# Side-chain swaps in a minibinder against a Nudix hydrolase domain protein

The target was a Nudix hydrolase domain-containing protein from Streptosporangiaceae.

Target sequence: MTSTVTRTTARVLLADAQDRILLFRFPAPEHWTAAHFWVTPGGGVDDGESLPAAAARELGEEIGLDVPEALLGPVVAWTSGPAELGEDLVEAVDWFFFLRVEAHTVDGSRQEELERSQISAHRWWTLDELARTDEEVFPVDLPRLLPGLFAGDVPAEPVRLPWRRGG

Starting binder: DLEAQLQEIKAKAKAMDNYFKRKIRAVMEEMEEVAKSGGDDSPEELRKLSRHLDYLFFMMMIMQNLVEQKLEELEEEMEEEEEE

Backbone model:
Amino acid sequence: MTSTVTRTTARVLLADAQDRILLFRFPAPEHWTAAHFWVTPGGGVDDGESLPAAAARELGEEIGLDVPEALLGPVVAWTSGPAELGEDLVEAVDWFFFLRVEAHTVDGSRQEELERSQISAHRWWTLDELARTDEEVFPVDLPRLLPGLFAGDVPAEPVRLPWRRGG
Amino acid sequence: DLEAQLQEIKAKAKAMDNYFKRKIRAVMEEMEEVAKSGGDDSPEELRKLSRHLDYLFFMMMIMQNLVEQKLEELEEEMEEEEEE
């Protein structure tokens, strides 16, 4: 029995032919100062599930995009941060794949009830929009990461993204 | 003013922490009940509840990140004003 619990997600930096990435908007709880924030498609990795399997599953469920795991390629980035839950420490680890498609219309019909209730919008963001926005976007530091990926440069090792801005 | 903003963020952070703890506890209790029942649908129900728990942890961690970032920004602003 360990005193630290790791929660792992598999997420996708999904780009279209215009070098925009897809983000989902989630509402903040009513006592938070920001009204919402934006995150990549993805979610928790099931027991016994590989990272690429989880990423592919989430694309199918969240946006109706069915891709074989092999098309996801290697993990290109990751981030981690701690949190406390009662007496336990929780370490969150988010793993990011990069996938380019020509175009895709989000089809939310396969989203589970929880996702349908929480996702309030989706948007394809340009690099300029990501660099200029005052909105809360996770993961942080996308404007630094994305130009290389858009150019087809896959990192030799996954890039660690900051857990917080400036960090 | 900055001190008032700091106290407001701290109060919101506490409220948010309590909100997620309550929700997480409720899901965990439901998982225990489903596991005890042992019905034919229990594995699928447990999987759905586990994904709900993953969502709650993800949201909690995102919100903790936002709170920490805002607190750091306010503390830096307060330090700058004190130096004047």

All structures and effects on binding were computed rather than measured, and may be mistaken.

## Met59Asp and Ile62Leu

The first mutant replaced binder Met59, which lay against target Phe37, and Ile62, which touched target Phe37 and Phe138. Predicted binding was reduced, so the starting design remained the template. The model could not place the mutant with confidence. Putting a carboxylate beside an aromatic ring was a plausible cost, but its effect could not be separated from that of the leucine.

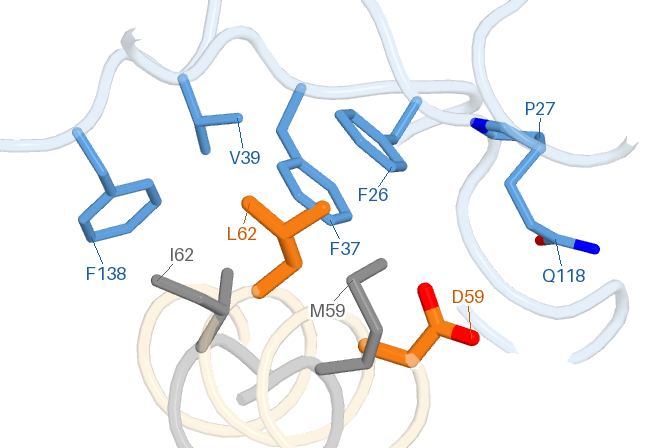
Met59Asp and Ile62Leu overlaid on the template's pose, with old side chains in gray, new ones in orange and target residues, including Phe26, Phe37 and Phe138, in blue. Only one of the repeated predictions is pictured each time, with dashes for its possible hydrogen bonds; the text goes by what most predictions agree on, which may be fewer bonds.

## Met59Phe

Binder Met59, resting on target Phe37, was next swapped for phenylalanine. By the model, this mutant was about as likely to bind as the template, and it was not kept. The ring met target Phe26 instead, while binder Tyr55 lost its hydrogen bond to target Gln118 and binder Asn65 lost contact with target Phe138. The new packing may have merely offset these losses.

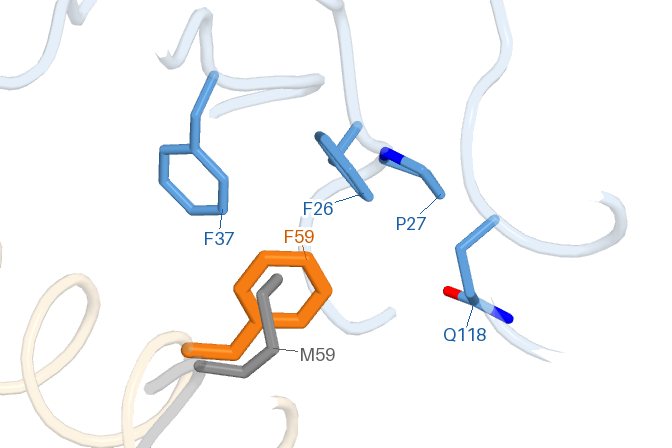
Met59Phe with target Phe26, Pro27, Phe37 and Gln118.

## Asn65Ile

Binder Asn65 touched target Phe138 and Arg164 and hydrogen-bonded to the backbone of Trp163. Swapping it for isoleucine improved predicted binding, and this mutant became the template.

Ile65 gave up the hydrogen bond but packed against Phe138, Trp163 and Arg164. This largely aromatic patch probably suited a hydrocarbon better than an amide, which is costly to strip of water. Other contacts shifted too: binder Glu73 gained a salt bridge with target Arg165, for example, and binder Lys12 left target Thr33.

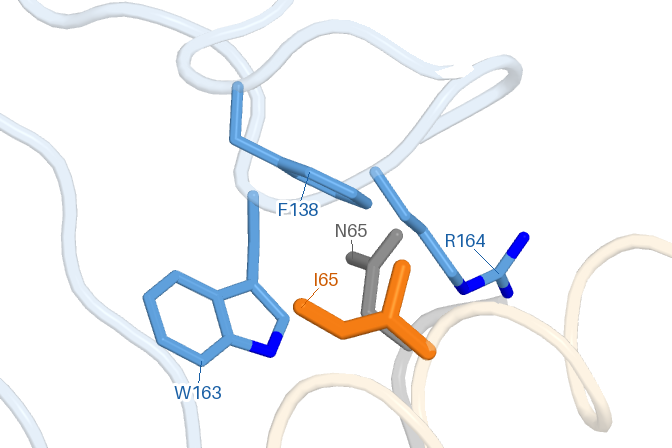
Asn65Ile beside target Phe138, Trp163 and Arg164.

## Ile62Asp

Aspartate replaced binder Ile62, which sat against target Phe37 and Phe138. Predicted binding fell sharply, and the template stayed as it was. No reliable pose emerged from which to read new contacts. The likely cause was the exchange of hydrophobic packing for a charge that the two rings could not neutralize.

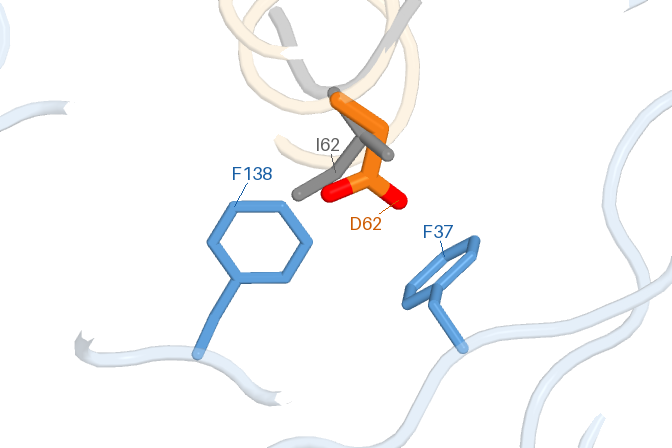
Ile62Asp overlaid on the template's pose, with target Phe37 and Phe138.

## Ile65Val

Binder Ile65, in contact with target Phe138, Trp163 and Arg164, was shortened by one carbon to valine. The model rated the mutant less likely to bind, so isoleucine stayed. Valine reached the same partners, leaving no lost contact to explain the drop. It may have filled the patch less completely, which would mean that size mattered here as well as hydrophobicity.

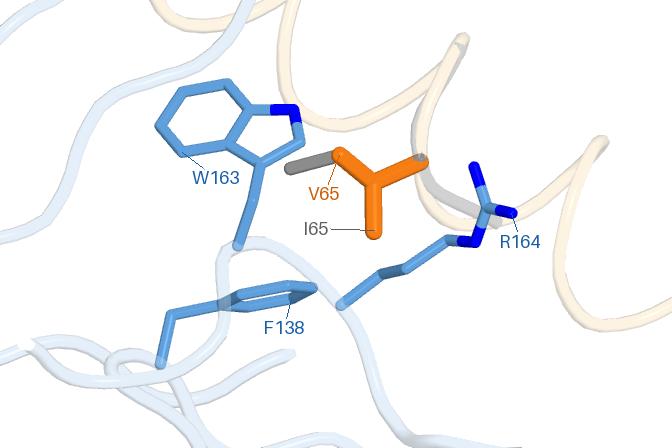
Ile65Val with target Phe138, Trp163 and Arg164.

## Asp54Gln

This swap put a neutral glutamine in place of binder Asp54, which formed a salt bridge with target Arg7. Predicted binding was essentially unchanged, and the template was retained. Gln54 only grazed target Gly44 and Asp46, and binder Lys21 lost touch with target Leu85 and Gly86. The salt bridge apparently gave little net benefit, as can happen when water competes for both charges.

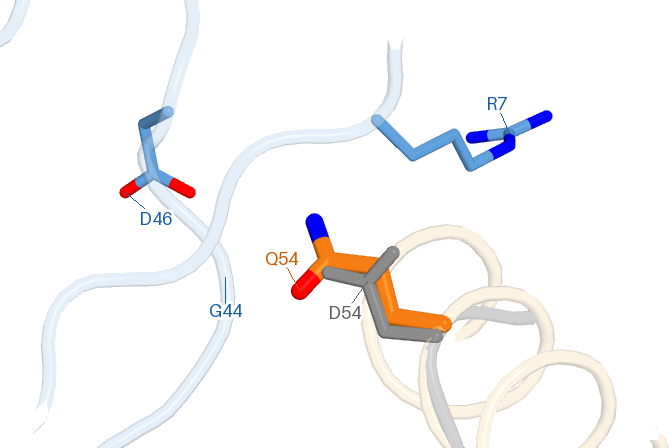
Asp54Gln near target Arg7, Gly44 and Asp46.

## Asp54Trp

The same binder aspartate, paired with target Arg7, was then changed to tryptophan. This made no appreciable difference to predicted binding, and Asp54 stayed. The indole lay against target Arg7, Thr8 and Gly44, with no salt bridge. The site seemed to have room for a much larger side chain without rewarding it.

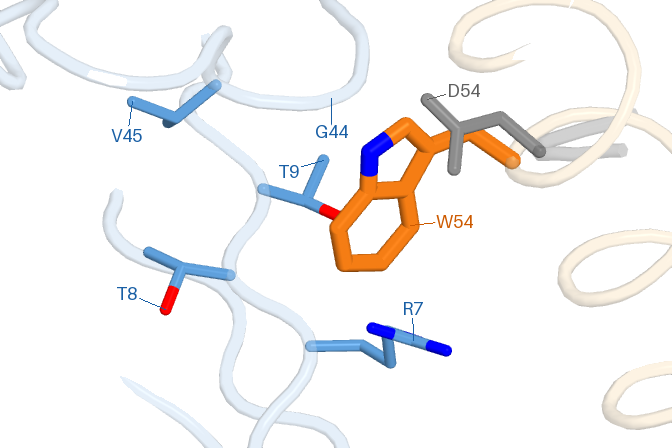
Asp54Trp with target Arg7, Thr8, Thr9, Gly44 and Val45.

## Tyr55Leu

Binder Tyr55 leaned on target Phe26, Leu114 and Gln118, and hydrogen-bonded to that glutamine. With leucine in its place, the design was more likely to bind, by the model, and became the template, now carrying Ile65 and Leu55.

Leu55 kept Phe26 and Leu114 as partners and added target Glu115. Nearby, binder Leu56 reached target Leu114, binder Met59 exchanged target Phe37 for Gln118, and binder Met63 met target Ala28. The smaller side chain may have let this stretch of helix settle more snugly, outweighing the loss of the hydrogen bond and of a salt bridge from binder Arg51 to target Glu112.

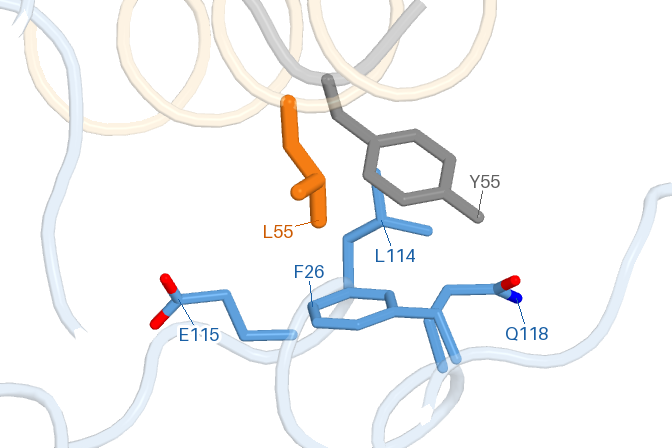
Tyr55Leu among target Phe26, Leu114, Glu115 and Gln118.

## His52Arg and Leu66Ile

Two binder residues changed together: His52, which touched target Leu114, and Leu66, which touched target Glu136 and Phe138. Predicted binding improved, and both swaps joined the template.

Arg52 stayed against Leu114 and formed a salt bridge with target Glu112. Ile66 kept the leucine's partners and added target Phe37, while binder Met63 parted from target Ala28. The new charge pair, the extra hydrophobic contact or both could have been responsible, since neither swap was made alone.

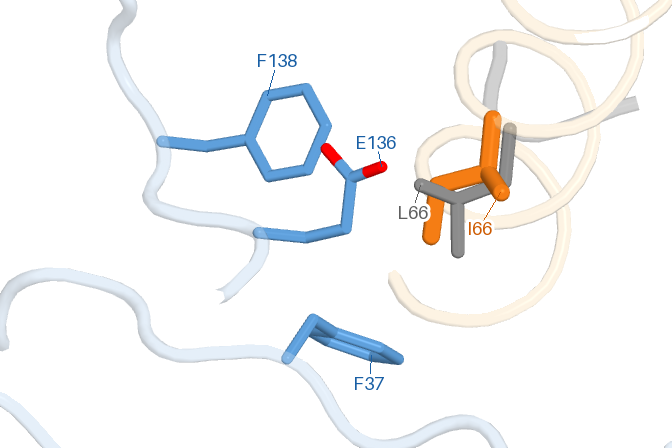
Leu66Ile with target Phe37, Glu136 and Phe138.

## Phe58Met

Methionine was substituted for binder Phe58, whose ring rested on target Arg11 and Val39. The model found the mutant about equally likely to bind, and Phe58 was retained. Met58 held on to Val39 and traded Arg11 for target Phe26. Binder Met59 regained target Phe37, but binder Asp54 came near the similarly charged target Glu58. Small gains and costs may have cancelled at a site that accepted either nonpolar side chain.

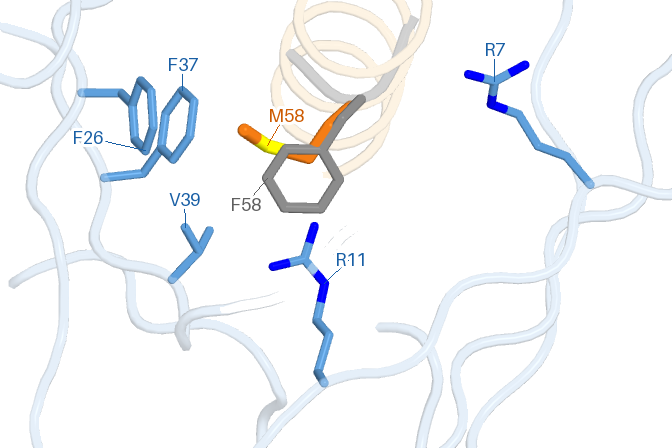
Phe58Met with target Arg7, Arg11, Phe26, Phe37 and Val39.

## Glu72Gln

Binder Glu72, salt-bridged to target Arg164, was swapped for its neutral counterpart, glutamine. Predicted binding held roughly steady, and the swap was not carried forward. Gln72 made only glancing contact with target Arg164, Arg165 and Gly166. This charge pair near the end of the interface was probably worth little.

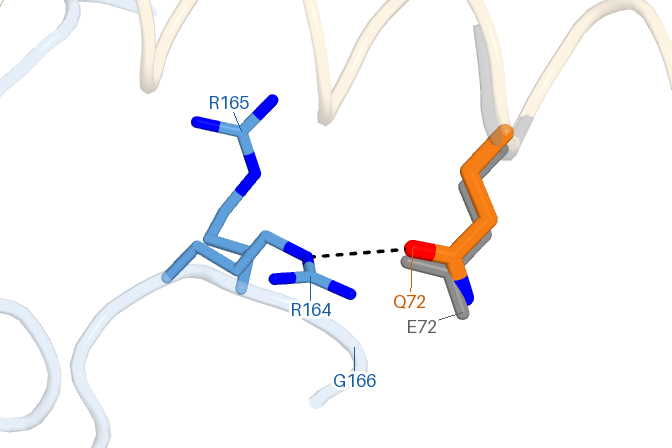
Glu72Gln near target Arg164, Arg165 and Gly166.

## Asp54Asn and Ile66Met

In the template, binder Asp54 made a salt bridge and a backbone hydrogen bond with target Arg7, and also bonded to the backbone of target Gly44. Binder Ile66 lay against target Phe37, Glu136 and Phe138. Changing them to asparagine and methionine, respectively, reduced predicted binding, and the mutant was set aside.

Asn54 scarcely reached Arg7 and Gly44, whereas Met66 kept the isoleucine's partners. The lost polar bonds might have contributed, but glutamine and tryptophan had been tolerated at position 54 in an earlier template. Loss of charge alone was therefore a doubtful explanation, and neither swap could be singled out.

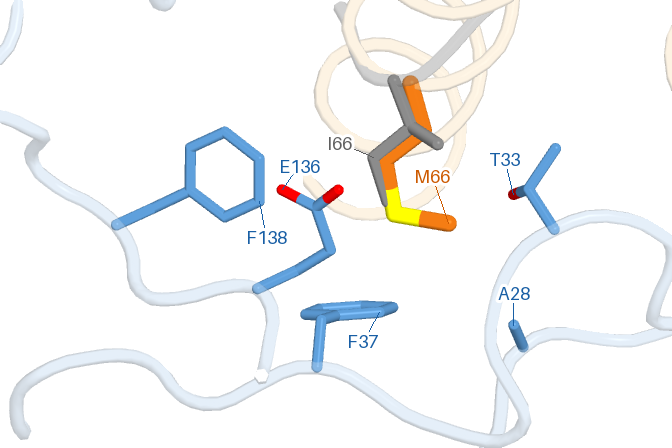
Ile66Met with target residues including Phe37, Glu136 and Phe138.

## Arg51Leu and Leu55Arg

Binder Arg51 formed salt bridges with target Asp46 and Glu61 and touched Glu112 and the like-charged Arg57. Binder Leu55 sat against target Phe26, Leu114 and Glu115. Exchanging the two side chains left the design less likely to bind, by the model, and the template stood.

Leu51 touched only Glu112. Arg55 made salt bridges with target Glu58, Glu62 and Glu115 but no longer met Phe26 or Leu114. The new charge pairs apparently did not repay the lost bridges at position 51, the lost hydrophobic packing at 55, or the two combined.

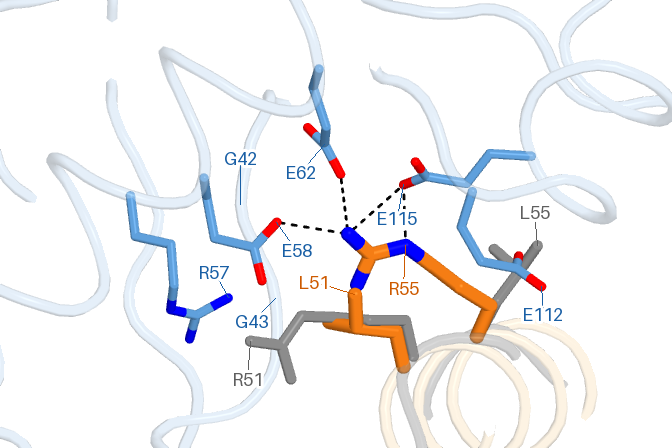
Arg51Leu and Leu55Arg with target residues including Arg57, Glu58, Glu62, Glu112 and Glu115.

## Met59Phe in the updated template

Binder Met59, now lying against target Phe26 and Gln118, was again swapped for phenylalanine. Predicted binding was reduced this time, and methionine stayed. Phe59 kept those partners and added target Phe37, so the contacts did not account for the decline. Perhaps the repacked neighborhood accommodated a rigid ring less easily than the starting design had, where the same swap was neutral.

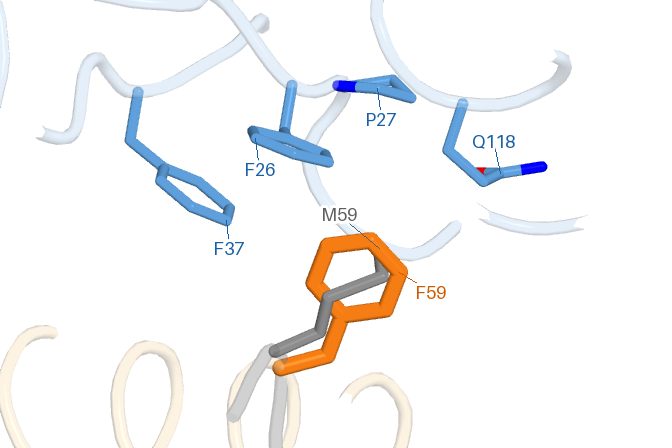
Met59Phe beside target Phe26, Pro27, Phe37 and Gln118.

## Met63Phe and Ile66Met

This mutant altered binder Met63, which touched target Pro29, Trp32 and Phe37, along with Ile66, which touched target Phe37, Glu136 and Phe138. The modelled likelihood of binding hardly moved, and neither swap was kept.

Phe63 retained Pro29 and Trp32 but not Phe37, and Met66 met the same residues as isoleucine had. Binder Met16 replaced Tyr19 against target Pro29, and binder Met59 lost target Phe26. The surface seemed to tolerate this alternative hydrophobic pair, although opposing effects could have masked each other.

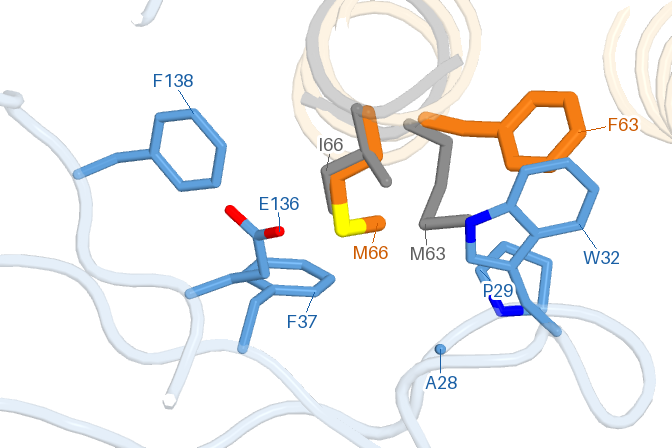
Met63Phe and Ile66Met with target residues including Pro29, Trp32, Phe37 and Phe138.

## Lys12His and Met59Leu

Histidine replaced Lys12, which reached target Trp32 from the binder's first helix, and leucine replaced binder Met59, next to target Phe26 and Gln118. The result was less likely to bind, by the model, and was dropped. His12 still touched Trp32, while Leu59 kept Phe26 and exchanged Gln118 for target Phe37. A branched side chain may have fitted less well than flexible methionine, though the histidine could also have been responsible.

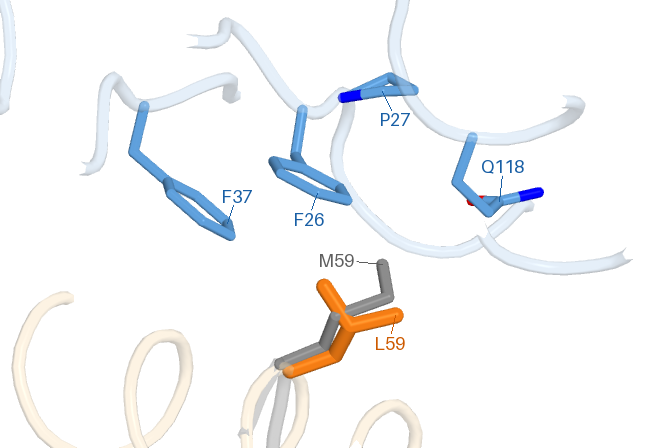
Met59Leu with target Phe26, Pro27, Phe37 and Gln118.

## Asn65Ile, Tyr55Leu, His52Arg and Leu66Ile together

The best design carried these four swaps, all on the second helix. Its predicted binding was greatly improved over the start, and its interface was modelled with confidence.

Final binder: DLEAQLQEIKAKAKAMDNYFKRKIRAVMEEMEEVAKSGGDDSPEELRKLSRRLDLLFFMMMIMQIIVEQKLEELEEEMEEEEEE

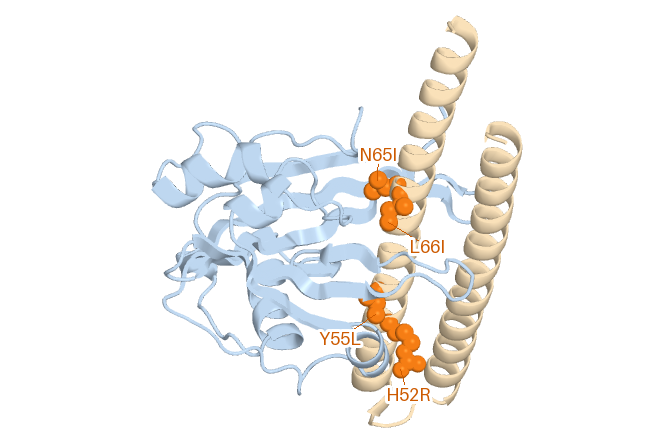
The whole final complex, with the target in pale blue, the binder in pale orange and the side chains that differ from the start as orange spheres.

## What the predictions favored against this target

The predictions favored a hydrophobic face along the binder's second helix. Ile62, Ile65 and Ile66 covered the target's aromatic patch of Phe37, Phe138 and Trp163, and isoleucine outdid both asparagine and valine at 65. Against target Phe26 and Leu114, leucine was preferred to tyrosine at binder position 55. Nothing tried at 59 bettered methionine. Position 58 accepted phenylalanine or methionine, as did 63 within a double swap.

Around this core, the favored design paired binder Arg51 and Arg52 with target Asp46, Glu61 and Glu112, although neither arginine was tested alone. The salt bridges of binder Asp54 and Glu72 looked dispensable in single swaps. First-helix residues 12, 15, 19 and 20 lined the target loop from Pro29 to Trp32, but their preferences remained largely unexplored.

The clearest thing to avoid, by the model, was aspartate at binder position 62. Double mutants that put a charge at 55 or 59 also lost predicted binding. Overall, the predictions favored keeping this face nonpolar and matching the size and shape of each side chain to its site.